The target was DNA gyrase subunit A from Microbacterium.

Target sequence: MTADRKNLLTRREIVAAYVAVLDRLDEFVQICATTQGGRDQVRAAVQDAFGLTEIPSEAVLTMQMHRLSPPERQKVRDELAALDAEIERNGY

Starting nanobody, numbered sequentially along the chain: EVQLVESGGGVVQPGGSLRLSCVASRIGYSIDVAAWYRQTPGNQRDWLATIISEELTQYADSVKGRFTVSRDNAKNTVYLQMNSLRPEDTALYYCRDFIDDYWGQGTLVTVSS

The two are predicted to dock like this:
């Protein structure tokens, strides 16, 4: 896998995780608020609940709070769609 | 509209070092996940490094061991430390916001004796 292909697919994985969390925001917040332990335990719980690998699960824990607004959610959905189109164009 | 602004480029001899910086133009905007790319004339932008968190980074094989991506959240700044520079590292270097897909204008790095 080339570095550019790996980067594109990793980016898609992260953006898709943002969409998934924002679409199930109540569940994401509940996990973060109620999971016992530290950051590693919260990441593992998010990973399990959303079916994510380590990289996108770490990324969603760094998500800025302003992204919760409906226009920001739509921007991330639009970016995922654009990213899927780019992946299609490149044959990945 | 947010602009990313790269800085720190310049002319350096082979074996030298430079540190690039990337900030967002809007006060209060934080870059969630950032990446660095470079581009030579007539070619596509090449991915170099991504910082997902202070504890999780990725590197292209071509720069692993020589380049380090980091961030300072207090300054809302992303860095690329480039060591052991080679002539083939000569390029325009870009910062990218991985979530909102913002790019900077680039900062030029020239490695030449």
């Amino acid at each position: 896998m080339t570095a550019d292909r790996k980067n594109l697919l990793t980016r898609r994985e992260i953006v898709a995780a943002y969409v998934a969390v924002l679409d199930r925001l109540d569940e994401f917040v509940q996990i973060c608020a109620t999971t016992q332990g530290g950051r590693d335990q919260v990441r593992a719980a998010v990973q399990d609940a959303f079916g994510l690998t380590e990289i996108p699960s770490e990324a969603v824990l760094t998500m800025q709070m302003h992204r919760l607004s409906p226009p920001e959610r739509q921007k991330v959905r639009d970016e995922l769609a654009a990213l899927d189109a780019e992946i299609e164009r490149n044959g990945y | 509209e947010v602009q990313l602004v790269e800085s720190g480029g310049g002319v350096v001899q082979p074996g030298g070092s430079l540190r690039l910086s990337c900030v967002a133009s809007r006060i209060g905007y934080s870059i969630d996940v950032a990446a660095w790319y470079r581009q030579t004339p007539g070619n596509q932008r090449d991915w170099l490094a991504t910082i997902i968190s202070e504890e999780l980074t990725q590197y292209a094989d071509s720069v692993k061991g020589r380049f380090t991506v980091s961030r300072d959240n207090a300054k809302n700044t992303v860095y690329l430390q480039m060591n052991s520079l080679r002539p083939e590292d000569t390029a325009l270097y870009y910062c990218r916001d991985f979530i909102d897909d913002y790019w900077g204008q680039g900062t030029l790095v020239t490695v030449s004796s």

All structures and outcomes here were computed, and none has been tested by experiment.

The first mutant, E54D/E55H/D100P, reduced predicted binding relative to the starting sequence. The binder's CDR2 positions 54 and 55 made no steady contact before or after. In CDR3, Asp100 had formed a salt bridge with target Arg67, which proline only grazed, although neighbouring Ile99 gained a backbone hydrogen bond to that arginine.

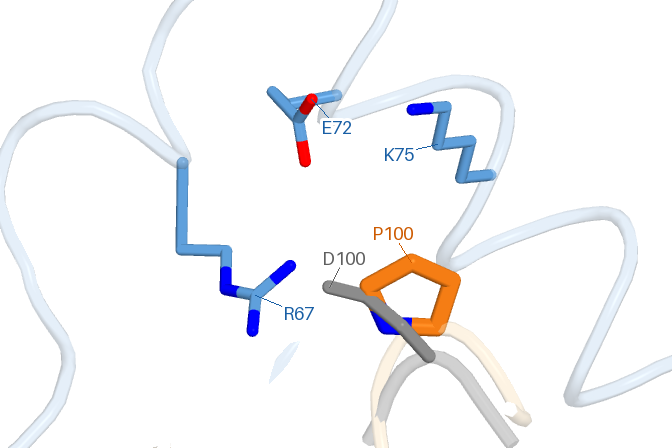
D100P near target Arg67, Glu72 and Lys75, with the old side chain gray, the new one orange and target residues blue. Throughout, dashed lines are the polar contacts of just the one model drawn; the text follows the consensus of the predictions, so the two can differ.

L56R/D101A was probably a neutral change for predicted binding. In CDR2, Arg56 kept the leucine's packing against target Ile55 and Glu58 and added salt bridges to target Glu54 and Glu58. However, the binder's Ser53 lost its hydrogen bond to Glu58, and Ala101 in CDR3 gave up the aspartate's contacts with target Arg11 and Glu79. Gains and losses may have cancelled.

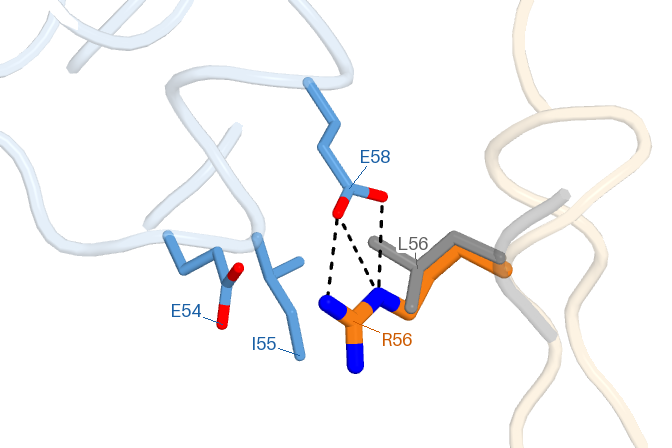
L56R beside target Glu54, Ile55 and Glu58.

D32H/I52E was predicted to bind far more loosely than the parent sequence, and could not be placed reliably on the target. Asp32 in CDR1 had made a salt bridge with target Arg67 and a hydrogen bond to Tyr18, while Ile52 in CDR2 had rested on target Ile55, Glu58 and Ala59. Removing the first charge could have been costly, as could bringing a new carboxylate close to Glu58.

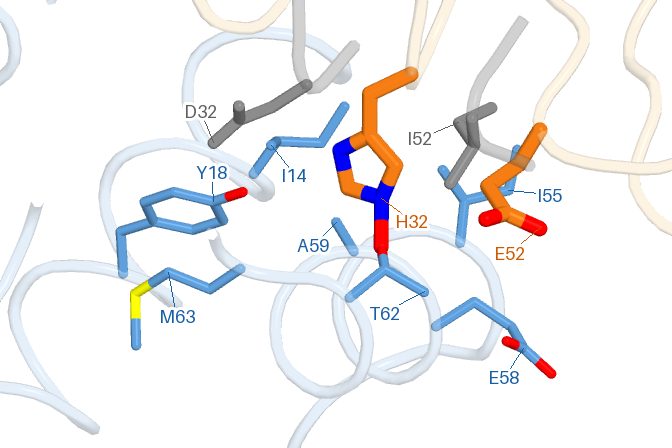
D32H and I52E amid target Ile14, Tyr18, Ile55, Glu58 and Ala59.

Modelled binding after Y29K/D32R/D97A was also far worse, again with no dependable pose. The binder's Tyr29 had only brushed target Arg67, and Asp97 had no steady partner. Reversing the charge at position 32, from a salt bridge to likely repulsion by Arg67, was a plausible cause, though not an isolated one.

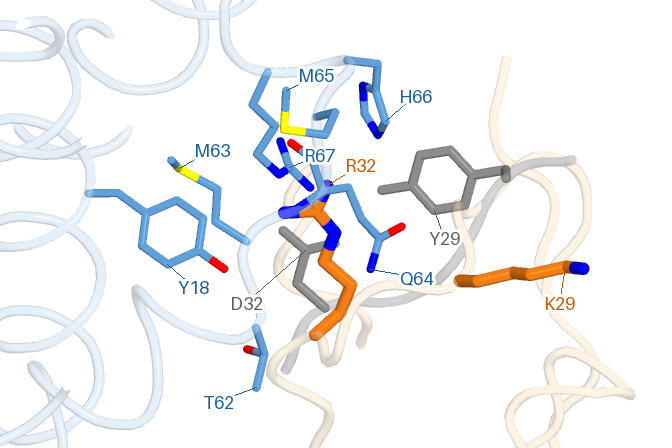
D32R and Y29K laid onto the earlier design's pose, near target Tyr18, Gln64 and Arg67.

D100P alone reduced predicted binding, so this swap could account for the first mutant's result. The salt bridge to target Arg67 disappeared, as did the backbone hydrogen bond from the binder's Phe98 to target Arg11. Proline restricts the backbone, and may have distorted CDR3 beyond its own position.

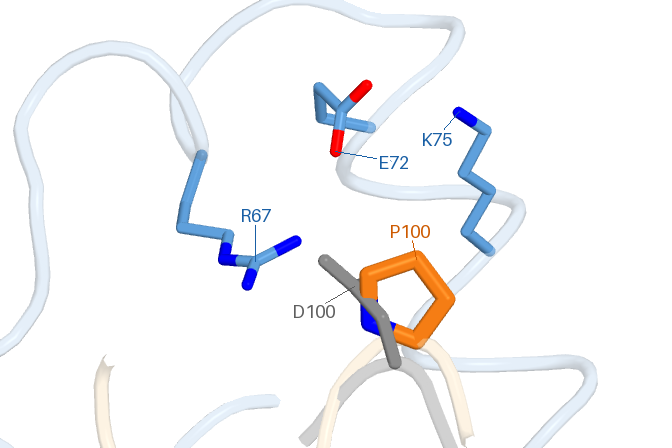
D100P facing target Arg67, Glu72 and Lys75.

D101N was probably a better binder in the model, and became the parent sequence. Asp101 had lain between opposite charges on the target, attracted by Arg11 and repelled by Glu79. Asparagine, neutral and similar in shape, still packed against both. Relief from the repulsion apparently outweighed the lost salt bridge, while the side chain kept contacts that alanine had not.

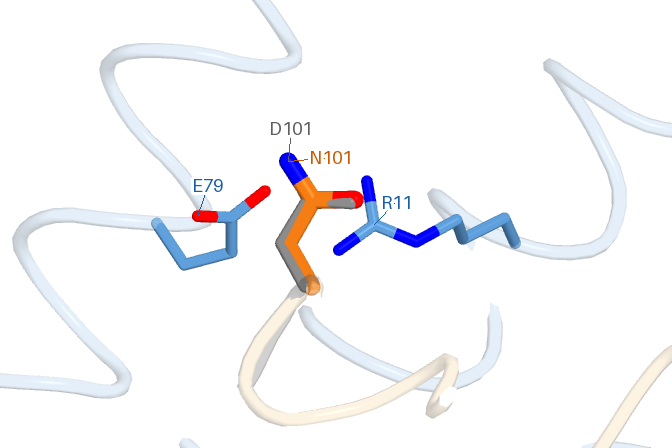
D101N between target Arg11 and Glu79.

V33A/R96N came out looser in predicted binding than the new parent sequence. Val33 in CDR1 had packed on target Ile14, and Arg96 in CDR3 on target Arg11, and both smaller replacements scarcely reached their partners. The binder's Asp32 also lost packing against target Tyr18 and Gln64. Here, removing a like-charge pair seemingly did not repay the lost surface.

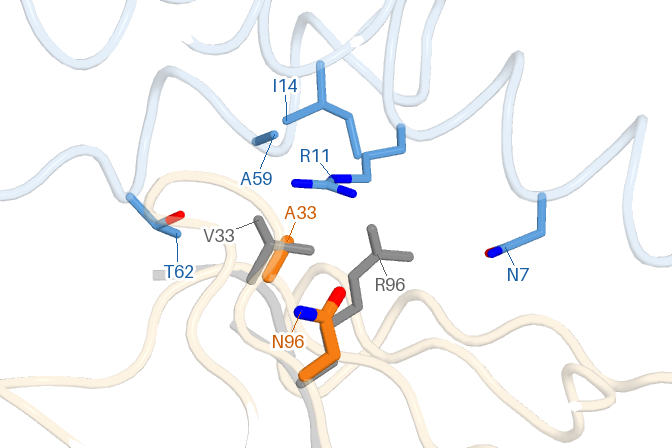
R96N and V33A near target Arg11 and Ile14.

Binding after S53F was predicted to be far worse. Ser53 in CDR2 had packed against target Glu58 and hydrogen-bonded to it, whereas phenylalanine lay against target Thr62 instead. A bulky ring with no hydroxyl was presumably a poor partner for the carboxylate.

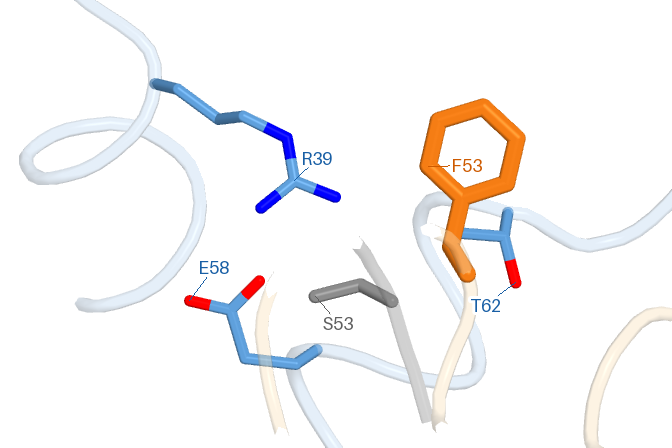
S53F near target Arg39, Glu58 and Thr62.

S30L did essentially nothing to predicted binding. Ser30 in CDR1 had made only glancing contact with target Gln64. Leucine packed against that residue and formed a backbone hydrogen bond to it, but the binder's Asp32 stopped packing on target Tyr18, perhaps offsetting the gain.

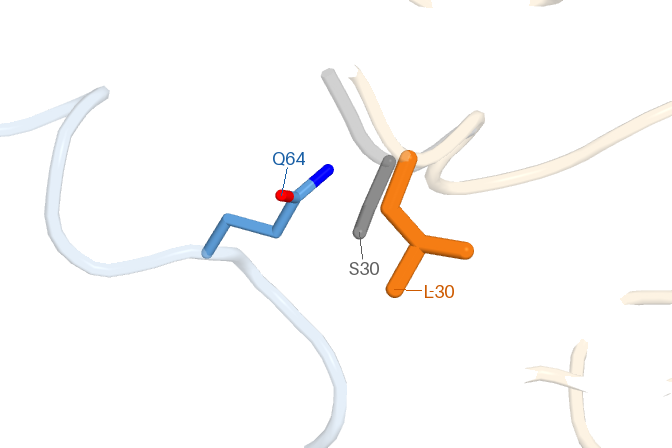
S30L beside target Gln64.

S30G, too, was probably neutral for modelled binding. The glycine backbone hydrogen-bonded to target His66, and the binder's Tyr29 gained contacts with target His66 and Arg67. Since serine, leucine and glycine fared alike, the side chain at position 30 appeared to matter little.

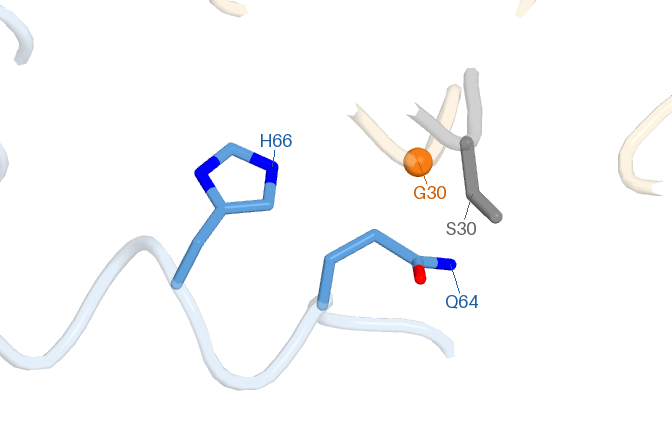
S30G near target Gln64 and His66.

D32P/D97A/Y102R was predicted to bind much more loosely than the parent sequence. Pro32 lost the aspartate's bonds to target Tyr18 and Arg67 and hardly met Gln64. The two CDR3 swaps removed little direct contact, but the binder's Ser53 and Phe98 lost their hydrogen bonds to target Glu58 and Arg11, respectively, suggesting a disturbance across the interface.

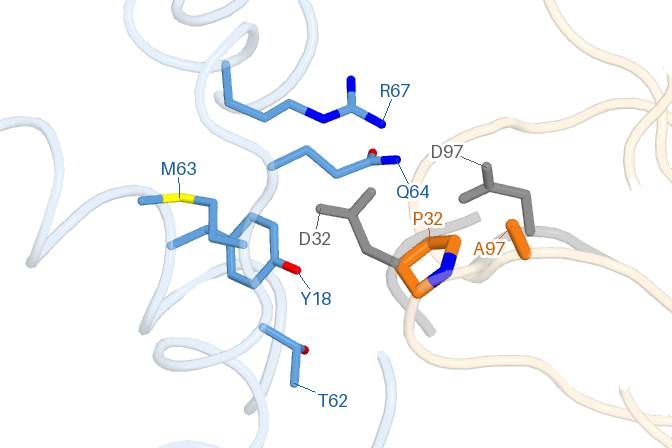
D32P and D97A near target Tyr18, Gln64 and Arg67.

Predicted binding after S30K/L56E/F98L was worse. The binder's Lys30 gained contact with target Gln64, and its Glu56 and Leu98 kept the partners of the residues they replaced, so these contacts did not readily explain the result. Possible costs included an acid against target Glu58, a smaller side chain against target Arg11, and the loss of packing by the binder's Asp32.

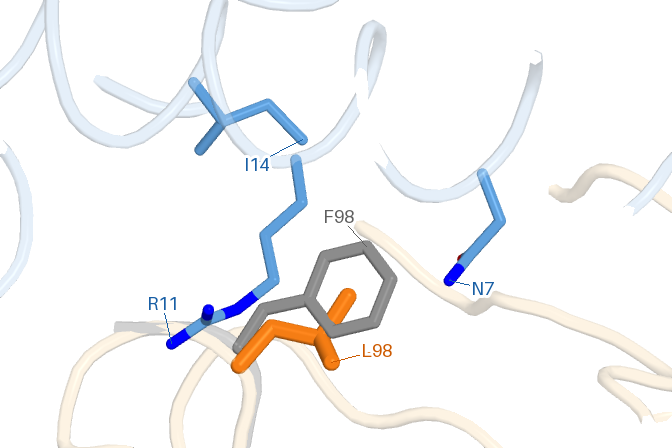
F98L near target Asn7, Arg11 and Ile14.

S53A/L56I/Q58M, all in CDR2, reduced predicted binding. Ala53 could not hydrogen-bond to target Glu58, and both Ile56 and the unchanged Ile52 lost their packing on target Ile55. The binder's Met58 gained contact with target Thr10, evidently too little to compensate. The result was consistent with a need for the serine hydroxyl, without isolating it.

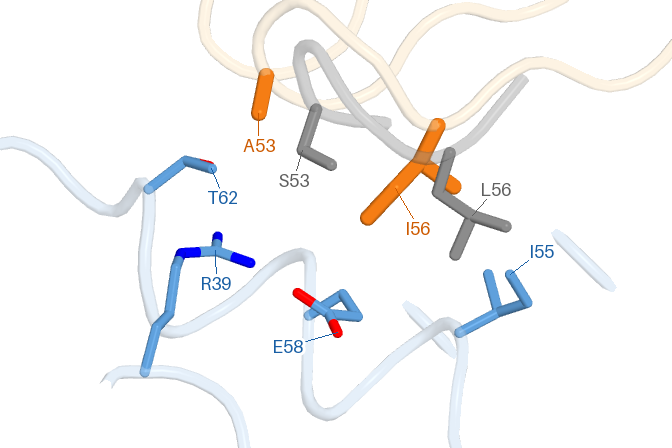
L56I and S53A near target Ile55, Glu58 and Thr62.

E54D/F98W was probably a better binder by prediction, and both swaps were carried forward. Binder position 54 still made no steady contact. Trp98 kept the phenylalanine's packing and backbone hydrogen bond with target Arg11, and also covered Asn7, Thr10 and Ile14 along the same helix. The larger ring was the likelier source of the gain, although it was not tried alone.

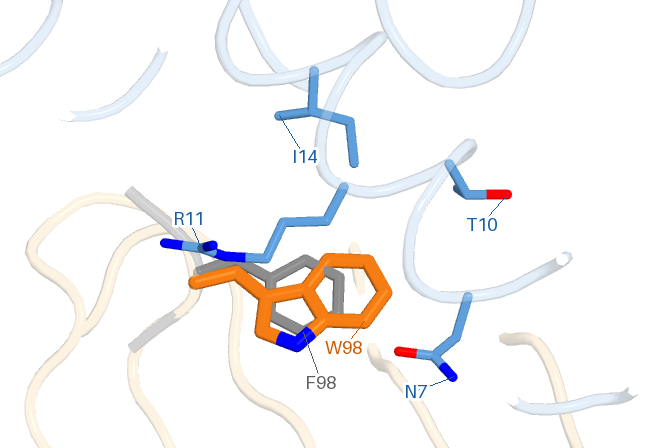
F98W against target Asn7, Thr10, Arg11 and Ile14.

E55H/D100G/Y102T was predicted to bind more tightly still, and became the parent sequence. The binder's His55 packed on target Arg39, where glutamate had made no steady contact. Gly100 gave up salt bridges to target Arg67 and Lys75 but escaped repulsion from Glu72, and Thr102 lost the tyrosine's hydrogen bond to Lys75. Meanwhile, the binder's Tyr29 engaged target His66 and Arg67. No single swap could be credited, but the charge at position 100 was dispensable in this combination, which suggested that proline's earlier cost owed something to rigidity.

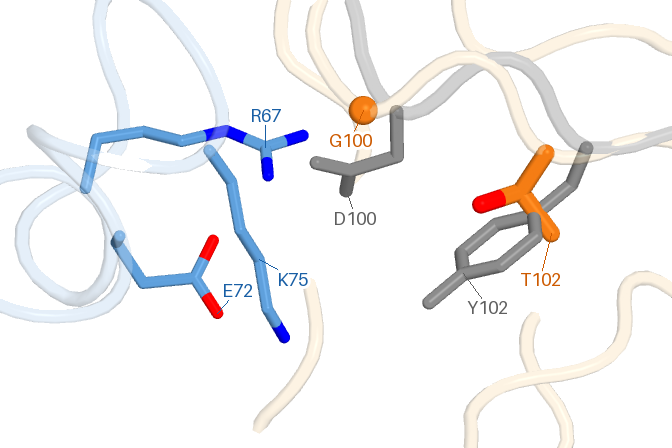
D100G and Y102T near target Arg67, Glu72 and Lys75.

Modelled binding after D32F/H55W was far worse than that of the parent sequence. The binder's Asp32 had by now been packing on target Tyr18, Met63, Gln64 and Arg67, with hydrogen bonds to Thr62 and Gln64 and its salt bridge to Arg67. Phenylalanine merely packed on Thr62 and Gln64, while the binder's Trp55 only skimmed target Arg39 and Glu58. Loss of the polar network was probably the larger cost.

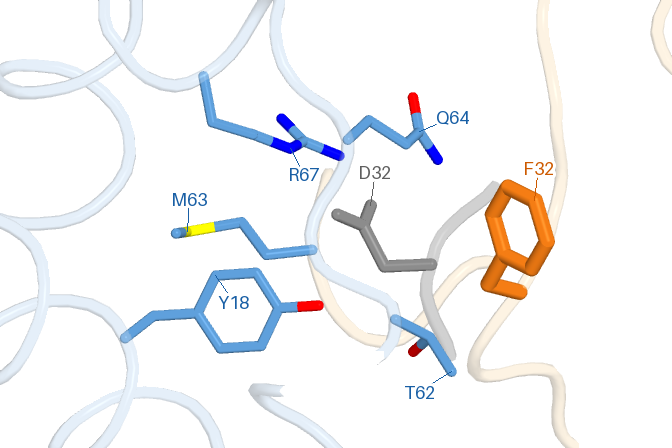
D32F among target Tyr18, Thr62, Met63, Gln64 and Arg67.

The best design overall therefore carried E54D/E55H/F98W/D100G/D101N/Y102T. Its interface was modelled with confidence, and its predicted binding was far better than that of the starting nanobody.

Final sequence: EVQLVESGGGVVQPGGSLRLSCVASRIGYSIDVAAWYRQTPGNQRDWLATIISDHLTQYADSVKGRFTVSRDNAKNTVYLQMNSLRPEDTALYYCRDWIGNTWGQGTLVTVSS

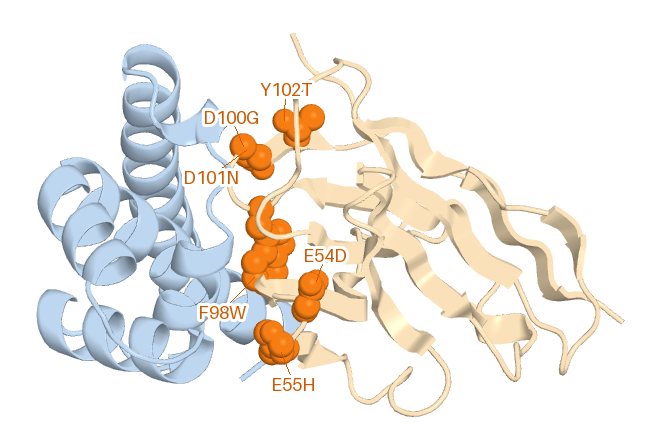
The whole final complex, with the target pale blue, the binder pale orange and the side chains that differ from the start as orange spheres.

Against this target, the predictions favored a small acid at binder position 32, paired with target Arg67. Every mutant that replaced it fared far worse, though each carried other swaps too. In the final model, the binder's Tyr29, Asp97 and Ile99 also converged on that arginine. In CDR3, the predictions favored a large aromatic at 98 over target Asn7, Arg11 and Ile14, and a neutral amide at 101 between target Arg11 and Glu79. In CDR2, they favored a small hydrogen-bond donor at 53 for target Glu58, flanked by aliphatic side chains at 52 and 56, although arginine at 56 was tolerated in one combination. Position 30 was permissive, and glycine at 100 was accepted alongside His55 and Thr102. The clearest things to avoid were a bulky ring at 53 and proline at 100, followed, on the evidence of combined swaps, by losing Asp32, placing acids at 52 or 56, and shrinking positions 33 and 96 together.